Minibinder variants against a DUF3243 family protein

The target was a DUF3243 family protein from Pontibacillus yanchengensis.

Target sequence: MGEHIKTVQHLLSKWNSDEGATDEELRSLENALLKTKEEVSETLAMRAENPTEWGISDEEIRDKVNEYMSYNGVYLPEPRIQQIVTYLARFRNDEEKLEQELKIEMSD

Starting binder sequence: MMSNREKREFAEKISDSMLRFHRELKENPGNPELRREAAQVLDDLLDALLELLRNKISAKEVDEYLDFARNALKYIQRAARRAR

The two are predicted to dock like this:
Amino acid sequence: MGEHIKTVQHLLSKWNSDEGATDEELRSLENALLKTKEEVSETLAMRAENPTEWGISDEEIRDKVNEYMSYNGVYLPEPRIQQIVTYLARFRNDEEKLEQELKIEMSD
Amino acid sequence: MMSNREKREFAEKISDSMLRFHRELKENPGNPELRREAAQVLDDLLDALLELLRNKISAKEVDEYLDFARNALKYIQRAARRAR
């Protein structure tokens, strides 16, 4: 996994130096980037079980909002619910923070 | 659009960010969710660097990639600490 990224580092360092990089070296840099991209793409593709981004989904966030409304007897119109879900989505990979922000948004 | 000096400076910043995500991939082999997020951001940074070499990206766009990556790395590192 790391062989091509080391080549990228080397060629970038040379490009940034006083020596600079030849056209051939810049072409090699582009090729190393493409090969690194292929390796990263293999990592992305190997995960077949869950195609969504890491973190909780918008549907799960909406479920948390609905659960809060039900548990606390709170009624909110659909446009407001969607607004809250959209805001909370920015914290989808930090569930503790998301729960904190949910309580703030729902309290007033 | 960018000077050659600007391009080299941005390329170095993108590379530094890429290496941090690459490290997260290496250090978390058994965490598929974290690896997916790190790999996605690394892929985005690789695209930005390719576009930079091809003179197809503005300085503003590179700054946006770097800002997004910086915020994403913060959350990935926090999640990696929680998982350990």

All structures, and all gains, losses and ties in binding, were computational estimates rather than measurements.

With R8M, D43L and R78K in the binder, predicted binding was far weaker than for the starting design, and no reliable complex emerged. R8 had rested against target W15 and N16, while D43 had formed a salt bridge with target K37 and touched L44. R78 had no lasting contact. Leucine cannot pair with a lysine's charge, which may have contributed, but the swaps were not tested separately.

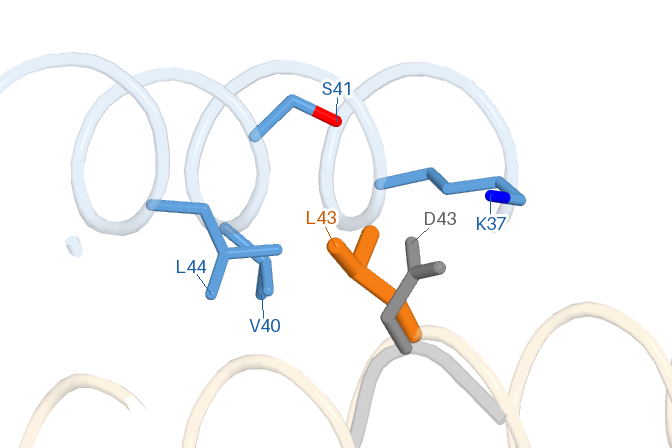
D43L beside target K37, V40, S41 and L44, with the old side chain gray, the new one orange and the target's residues blue. Only one of the repeated predictions is pictured each time, with dashes for its possible hydrogen bonds; the text follows the consensus of the predictions, so the two can differ.

The binder carrying A11R, R35F and N71S was predicted to bind more readily, and it became the incumbent. In helix 1, A11 had simply packed on target W15; arginine kept that contact and added hydrogen bonds to the W15 backbone and to N16. In helix 2, R35 had only grazed target T43, whereas phenylalanine settled against M1, T43, L44 and R47. Position 71 stayed out of contact. The pose shifted too: binder K7 and R8 left target W15, R8 traded N16 for a salt bridge with D18, and binder E12 and P32 reached target N16 and W54, respectively. The new hydrogen bonds and aromatic packing could both have helped.

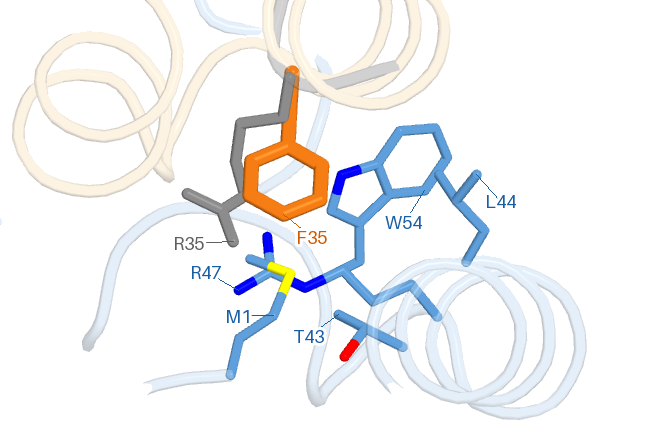
R35F with target M1, T43, L44, R47 and W54.

N31R with L42F sharply weakened predicted binding and left the binder without a dependable pose. Binder N31, in a loop, had made no steady contact, while L42 in helix 2 had packed on target I5. A rigid ring may have been too bulky there, although an effect of the loop arginine could not be excluded.

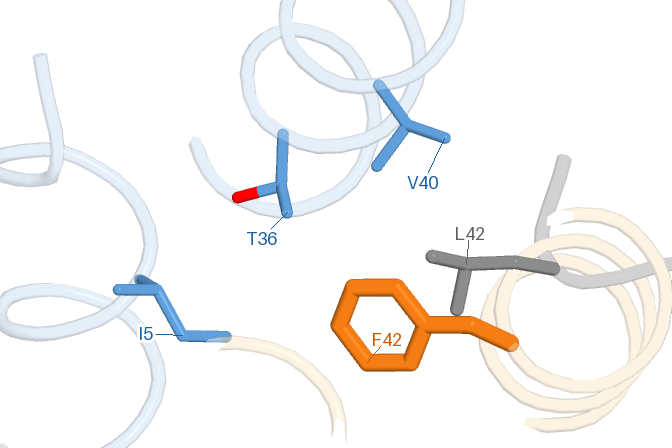
L42F near target I5, T36 and V40.

The R8W, F35M and R54Q variant was dropped, with much poorer computed binding and no trustworthy placement. It removed the charges behind the salt bridges from binder R8 to target D18 and from binder R54 to target E30. It also put a flexible chain in place of the ring lying against target M1, T43, L44 and R47. Any of these changes could have mattered.

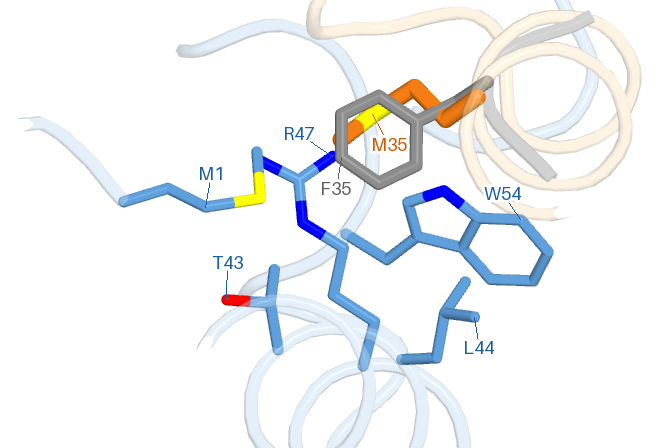
F35M among target M1, T43, L44, R47 and W54.

When P32T and F35L were introduced, the prediction was a severe impairment, with no settled complex. Both sat early in binder helix 2, where P32 had packed on target W54 and F35 on the patch around T43 and L44. Leucine is hydrophobic but lacks a broad, flat face, and threonine is more polar than proline, so either might have fitted less well.

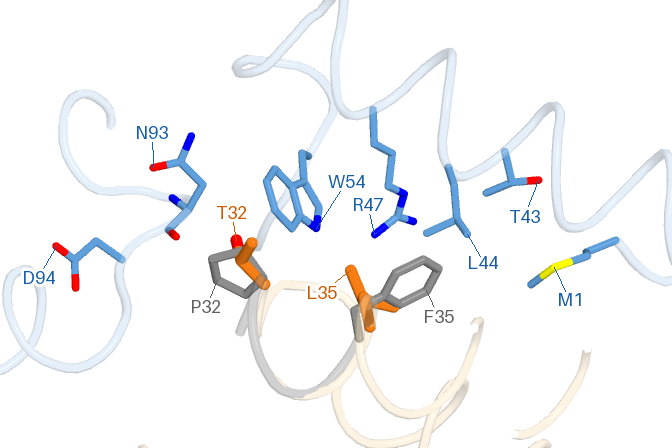
P32T and F35L with target M1, T43, L44, R47, W54, N93 and D94.

With L49Y alone, modelled binding was far weaker than for the incumbent, and the binder could not be placed reliably. L49, in helix 2, had packed against target L12 and L33. Tyrosine probably brought too much bulk, along with a hydroxyl poorly suited to a site between leucines.

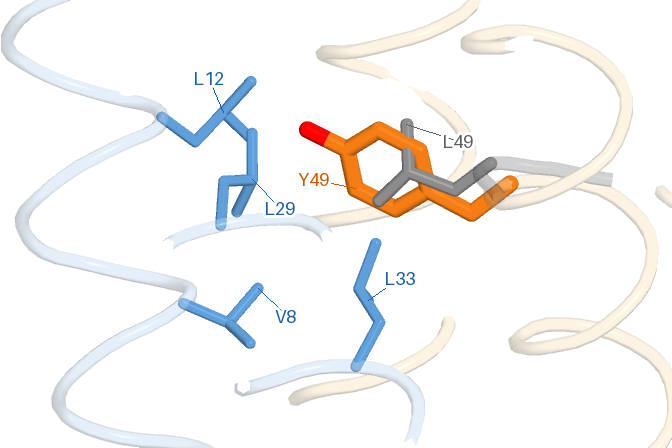
L49Y with target V8, L12, L29 and L33.

Given L25S and R54A, the binder was expected to bind much less readily, and its pose became uncertain. L25, late in helix 1, had covered target M1, and R54 had paired with target E30. Both replacements were short, so the loss may have reflected missing hydrophobic contact, a missing charge pair, or both.

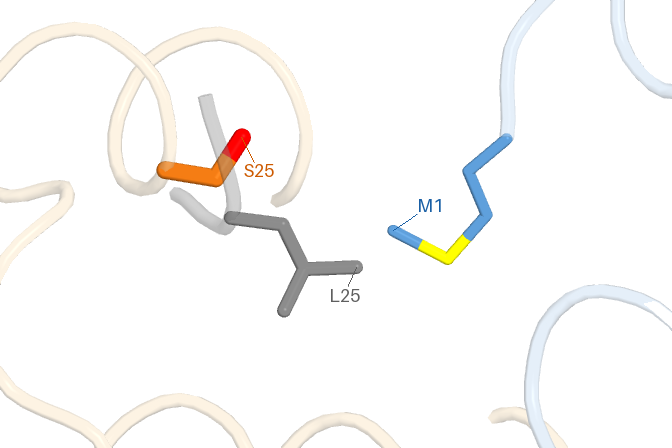
L25S next to target M1.

R11Q together with D47L greatly reduced predicted binding, leaving no convincing complex. Binder R11 had packed on target W15 and hydrogen-bonded to its backbone and to N16. Glutamine can donate hydrogen bonds but has less reach and no charge. Leucine, meanwhile, could not reproduce the salt bridge from binder D47 to target K37. The blame could not be divided between them.

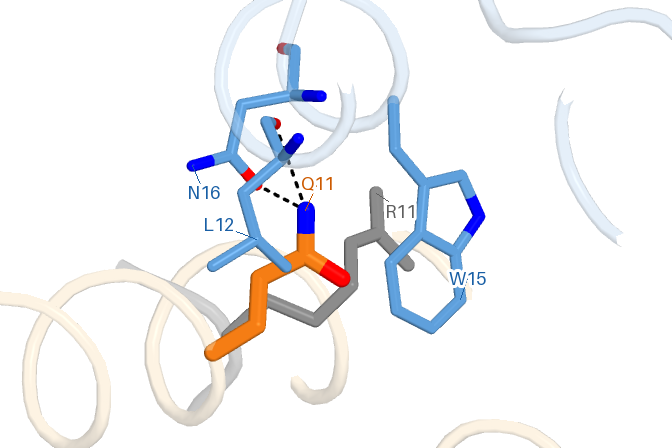
R11Q with target L12, W15 and N16.

The R11W, R54H and R84Y variant was discarded, as its computed binding was far worse and its placement unreliable. Tryptophan at binder position 11 was unlikely to match arginine's hydrogen bonds to target W15 and N16. Histidine, shorter and mostly neutral, was a doubtful substitute for R54 opposite target E30. R84, at the binder's C-terminus, had no regular partner on the target.

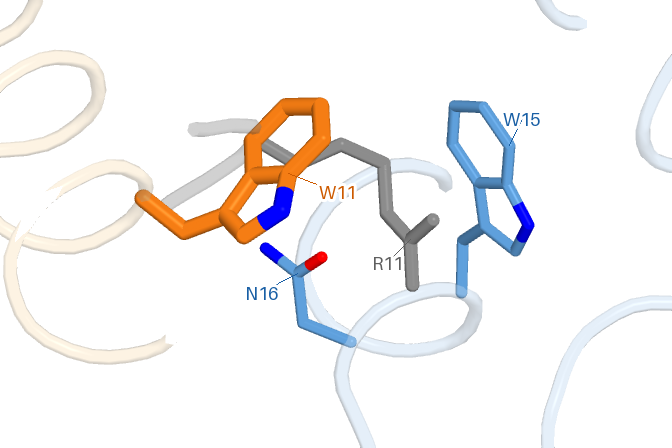
R11W beside target W15 and N16.

Once F35Y was introduced, the verdict for predicted binding was a large impairment, with no well-defined pose. The only addition was a hydroxyl on the ring that had packed against target M1, T43, L44 and R47. This suggested a close fit in which the extra group either clashed or was buried without a hydrogen-bond partner.

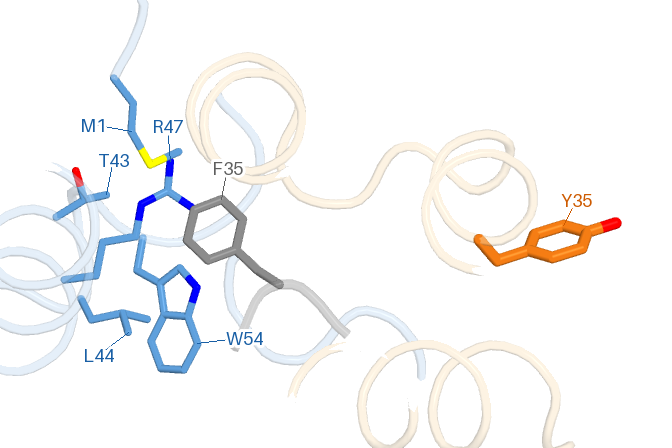
F35Y among target M1, T43, L44, R47 and W54.

With L50R and R84A in place, expected binding fell far below the incumbent's, and no dependable complex formed in the model. Binder L50 had packed on target E30, L33, L34 and K37, while R84 had no steady contact. L50R was therefore the likelier cause: despite the nearby glutamate, it put a positive charge against leucines and close to a lysine.

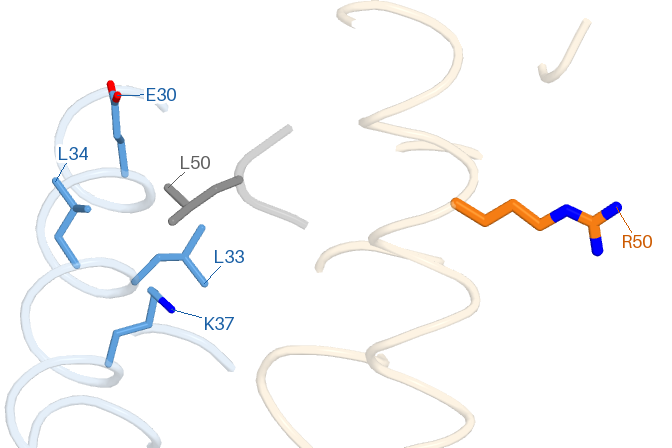
L50R with target E30, L33, L34 and K37.

Carrying E12R, S15K and L25K, the binder was predicted to bind far less readily and lacked a reliable pose. Along its helix 1, E12 had packed on target N16, S15 had brushed L12, and L25 had rested on M1. Long, positively charged chains may have crowded this face or suited its hydrophobic residues poorly.

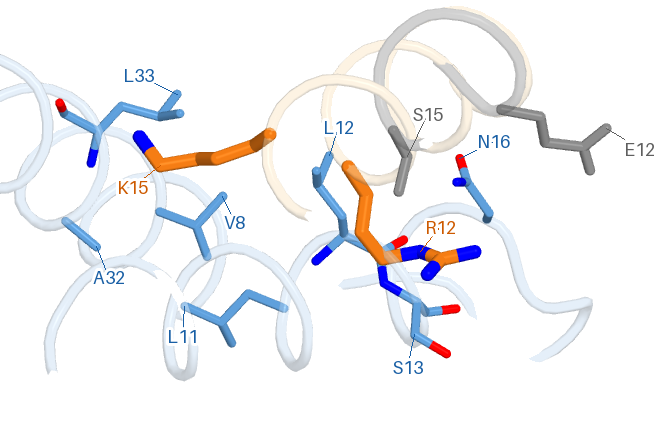
E12R and S15K near target V8, L12, S13 and N16.

P29R improved predicted binding and was carried forward. In the loop between binder helices 1 and 2, proline had only skimmed target R47, W54 and G55. The arginine packed on target G55 and I56 and formed a salt bridge with E60, while its backbone hydrogen-bonded to R47 and to the G55 backbone. Binder D47 lost its packing on target K37. Arginine has a long reach and, unlike proline, a backbone NH, either of which may have helped the loop engage.

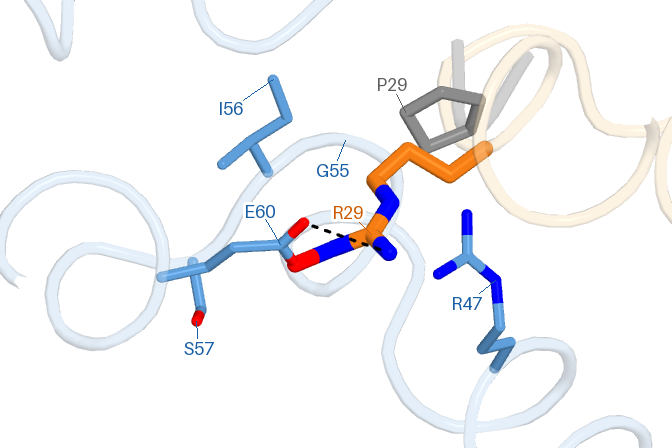
P29R with target R47, G55, I56, S57 and E60.

The L19N and G30R variant was kept, with better computed binding than the incumbent. In binder helix 1, L19 had packed on target Q9; asparagine hydrogen-bonded to it, as binder H22 now did too. In the loop, G30 had lightly touched target G55 and N93, whereas arginine packed on G55 and I56 and formed a salt bridge with E95. Binder R29 gave up its backbone bond to target G55. Polar partners plausibly suited the Q9 amide, but neither swap could be credited alone.

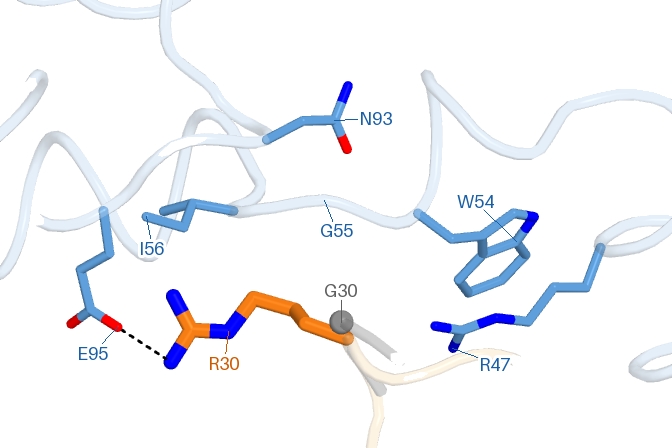
G30R with target R47, W54, G55, I56, N93 and E95.

When R36E and L42I were introduced, the forecast for binding was a major impairment. Binder position 36 still packed on target L44 despite its reversed charge, but isoleucine at 42 only grazed target I5, where leucine had packed. Binder R11 lost its hydrogen bond to target N16, S15 its packing on L12, and R30 its salt bridge with E95. New packing by binder R11, I14 and M18 evidently did not compensate. The altered charge or branching may have disturbed the fit, though the contacts did not fully explain so large a drop.

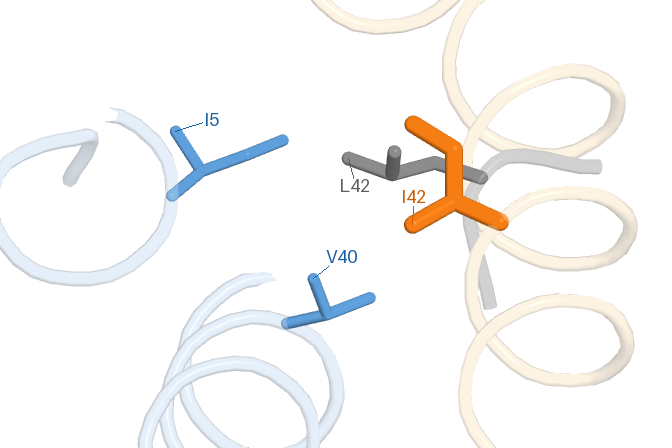
L42I near target I5 and V40.

With P32A and A39S in place, predicted binding was about the same, and the incumbent stayed. Binder P32 no longer had a steady contact in the incumbent, and alanine just brushed target R47 and N93. Serine at 39 packed on target L44 as alanine had, presumably because both are small. Binder R29 lost its salt bridge with target E60, and R30 lost its contacts with I56 and E95, suggesting that these loop interactions were not essential.

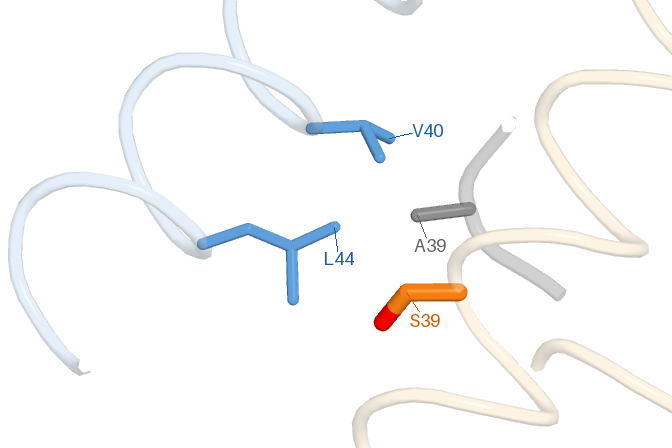
A39S beside target V40 and L44.

Fitted with I14L and M18F, the binder was predicted to bind more readily and replaced the incumbent. Position 14 had no steady contact before or after. M18, in helix 1, had made only glancing contact with target V8 and L12, while phenylalanine packed on I5, V8 and Q9. Binder S15 gained a hydrogen bond to target N16, L46 gained packing on L33 and L52 on W15, although L42 left I5. The ring filling out a largely hydrophobic patch was the likelier explanation, but it was not tested alone.

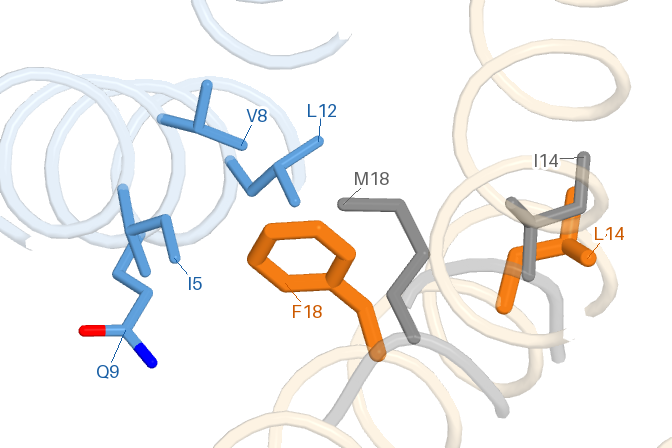
I14L and M18F with target I5, V8, Q9 and L12.

H22V with D43S weakened predicted binding. Valine at binder position 22 kept the packing on target I5 but could not make histidine's hydrogen bond to Q9. Serine at 43 hardly reached target K37, with which aspartate had formed a salt bridge. Binder R11 also lost its hydrogen bond to target N16. Added packing of binder F35 on target W54 and of D47 on K37 apparently failed to offset these polar losses.

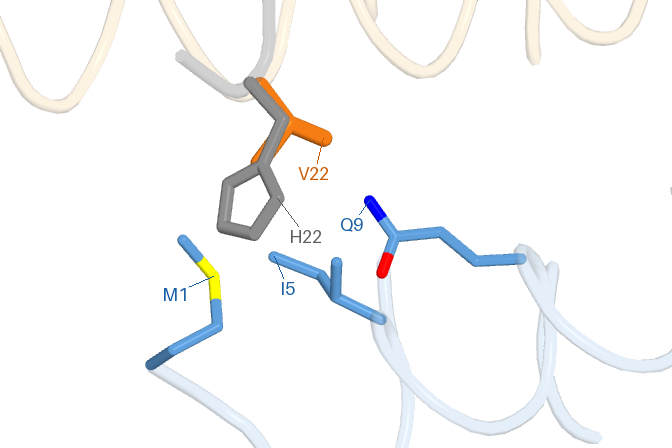
H22V with target M1, I5 and Q9.

The L46A and R82A variant brought no real gain or loss in modelled binding and was not adopted. Binder L46 had packed on target L33, T36 and K37, and alanine retained only K37. Position 82 made no steady contact either way. Binder F18 gained packing on target L12, and N19 and H22 on Q9, which may have balanced the smaller side chain.

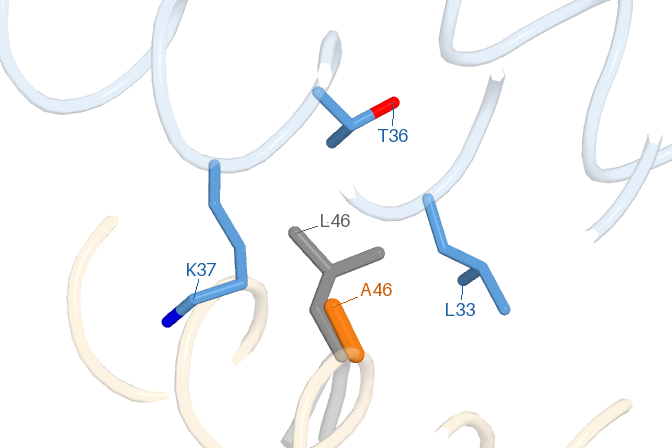
L46A with target L33, T36 and K37.

The best design overall was the incumbent established by I14L and M18F, which also carried A11R, L19N, P29R, G30R, R35F and N71S. It was predicted to bind far better than the starting design, with a confidently modelled interface.

Final binder sequence: MMSNREKREFREKLSDSFNRFHRELKENRRNPELFREAAQVLDDLLDALLELLRNKISAKEVDEYLDFARSALKYIQRAARRAR

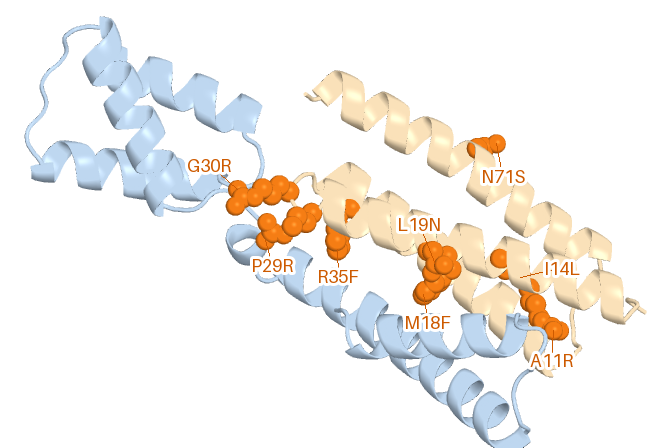
The whole final complex, with the target pale blue, the binder pale orange and the side chains that differ from the start shown as orange spheres.

The predictions favored closely fitted hydrophobic side chains on binder helices 1 and 2. These were phenylalanine at 18 against target I5, V8 and Q9, phenylalanine at 35 against M1, T43, L44 and R47, and leucines at 49, 50 and 53 over the surface formed by target L12, W15, L29, L33 and L34. Binder L25 covered target M1, while position 46 tolerated alanine and position 39 serine.

Around this packing, the predictions favored matched polar partners: binder R11 for target W15 and N16, N19 and H22 for Q9, D43 and D47 for K37, R8 for D18, and R54 for E30. Most of this support came from combined swaps. Arginine in place of proline at binder position 29 helped on its own, though only its backbone hydrogen bond to target R47 persisted in the final model.

The clearest thing to avoid was tyrosine at binder position 35 or 49, each enough alone to cut predicted binding sharply. With less certainty, the predictions also disfavored methionine or leucine at 35, positive charge at 25 or 50, phenylalanine or isoleucine at 42, and removal of the charges facing target K37 and E30.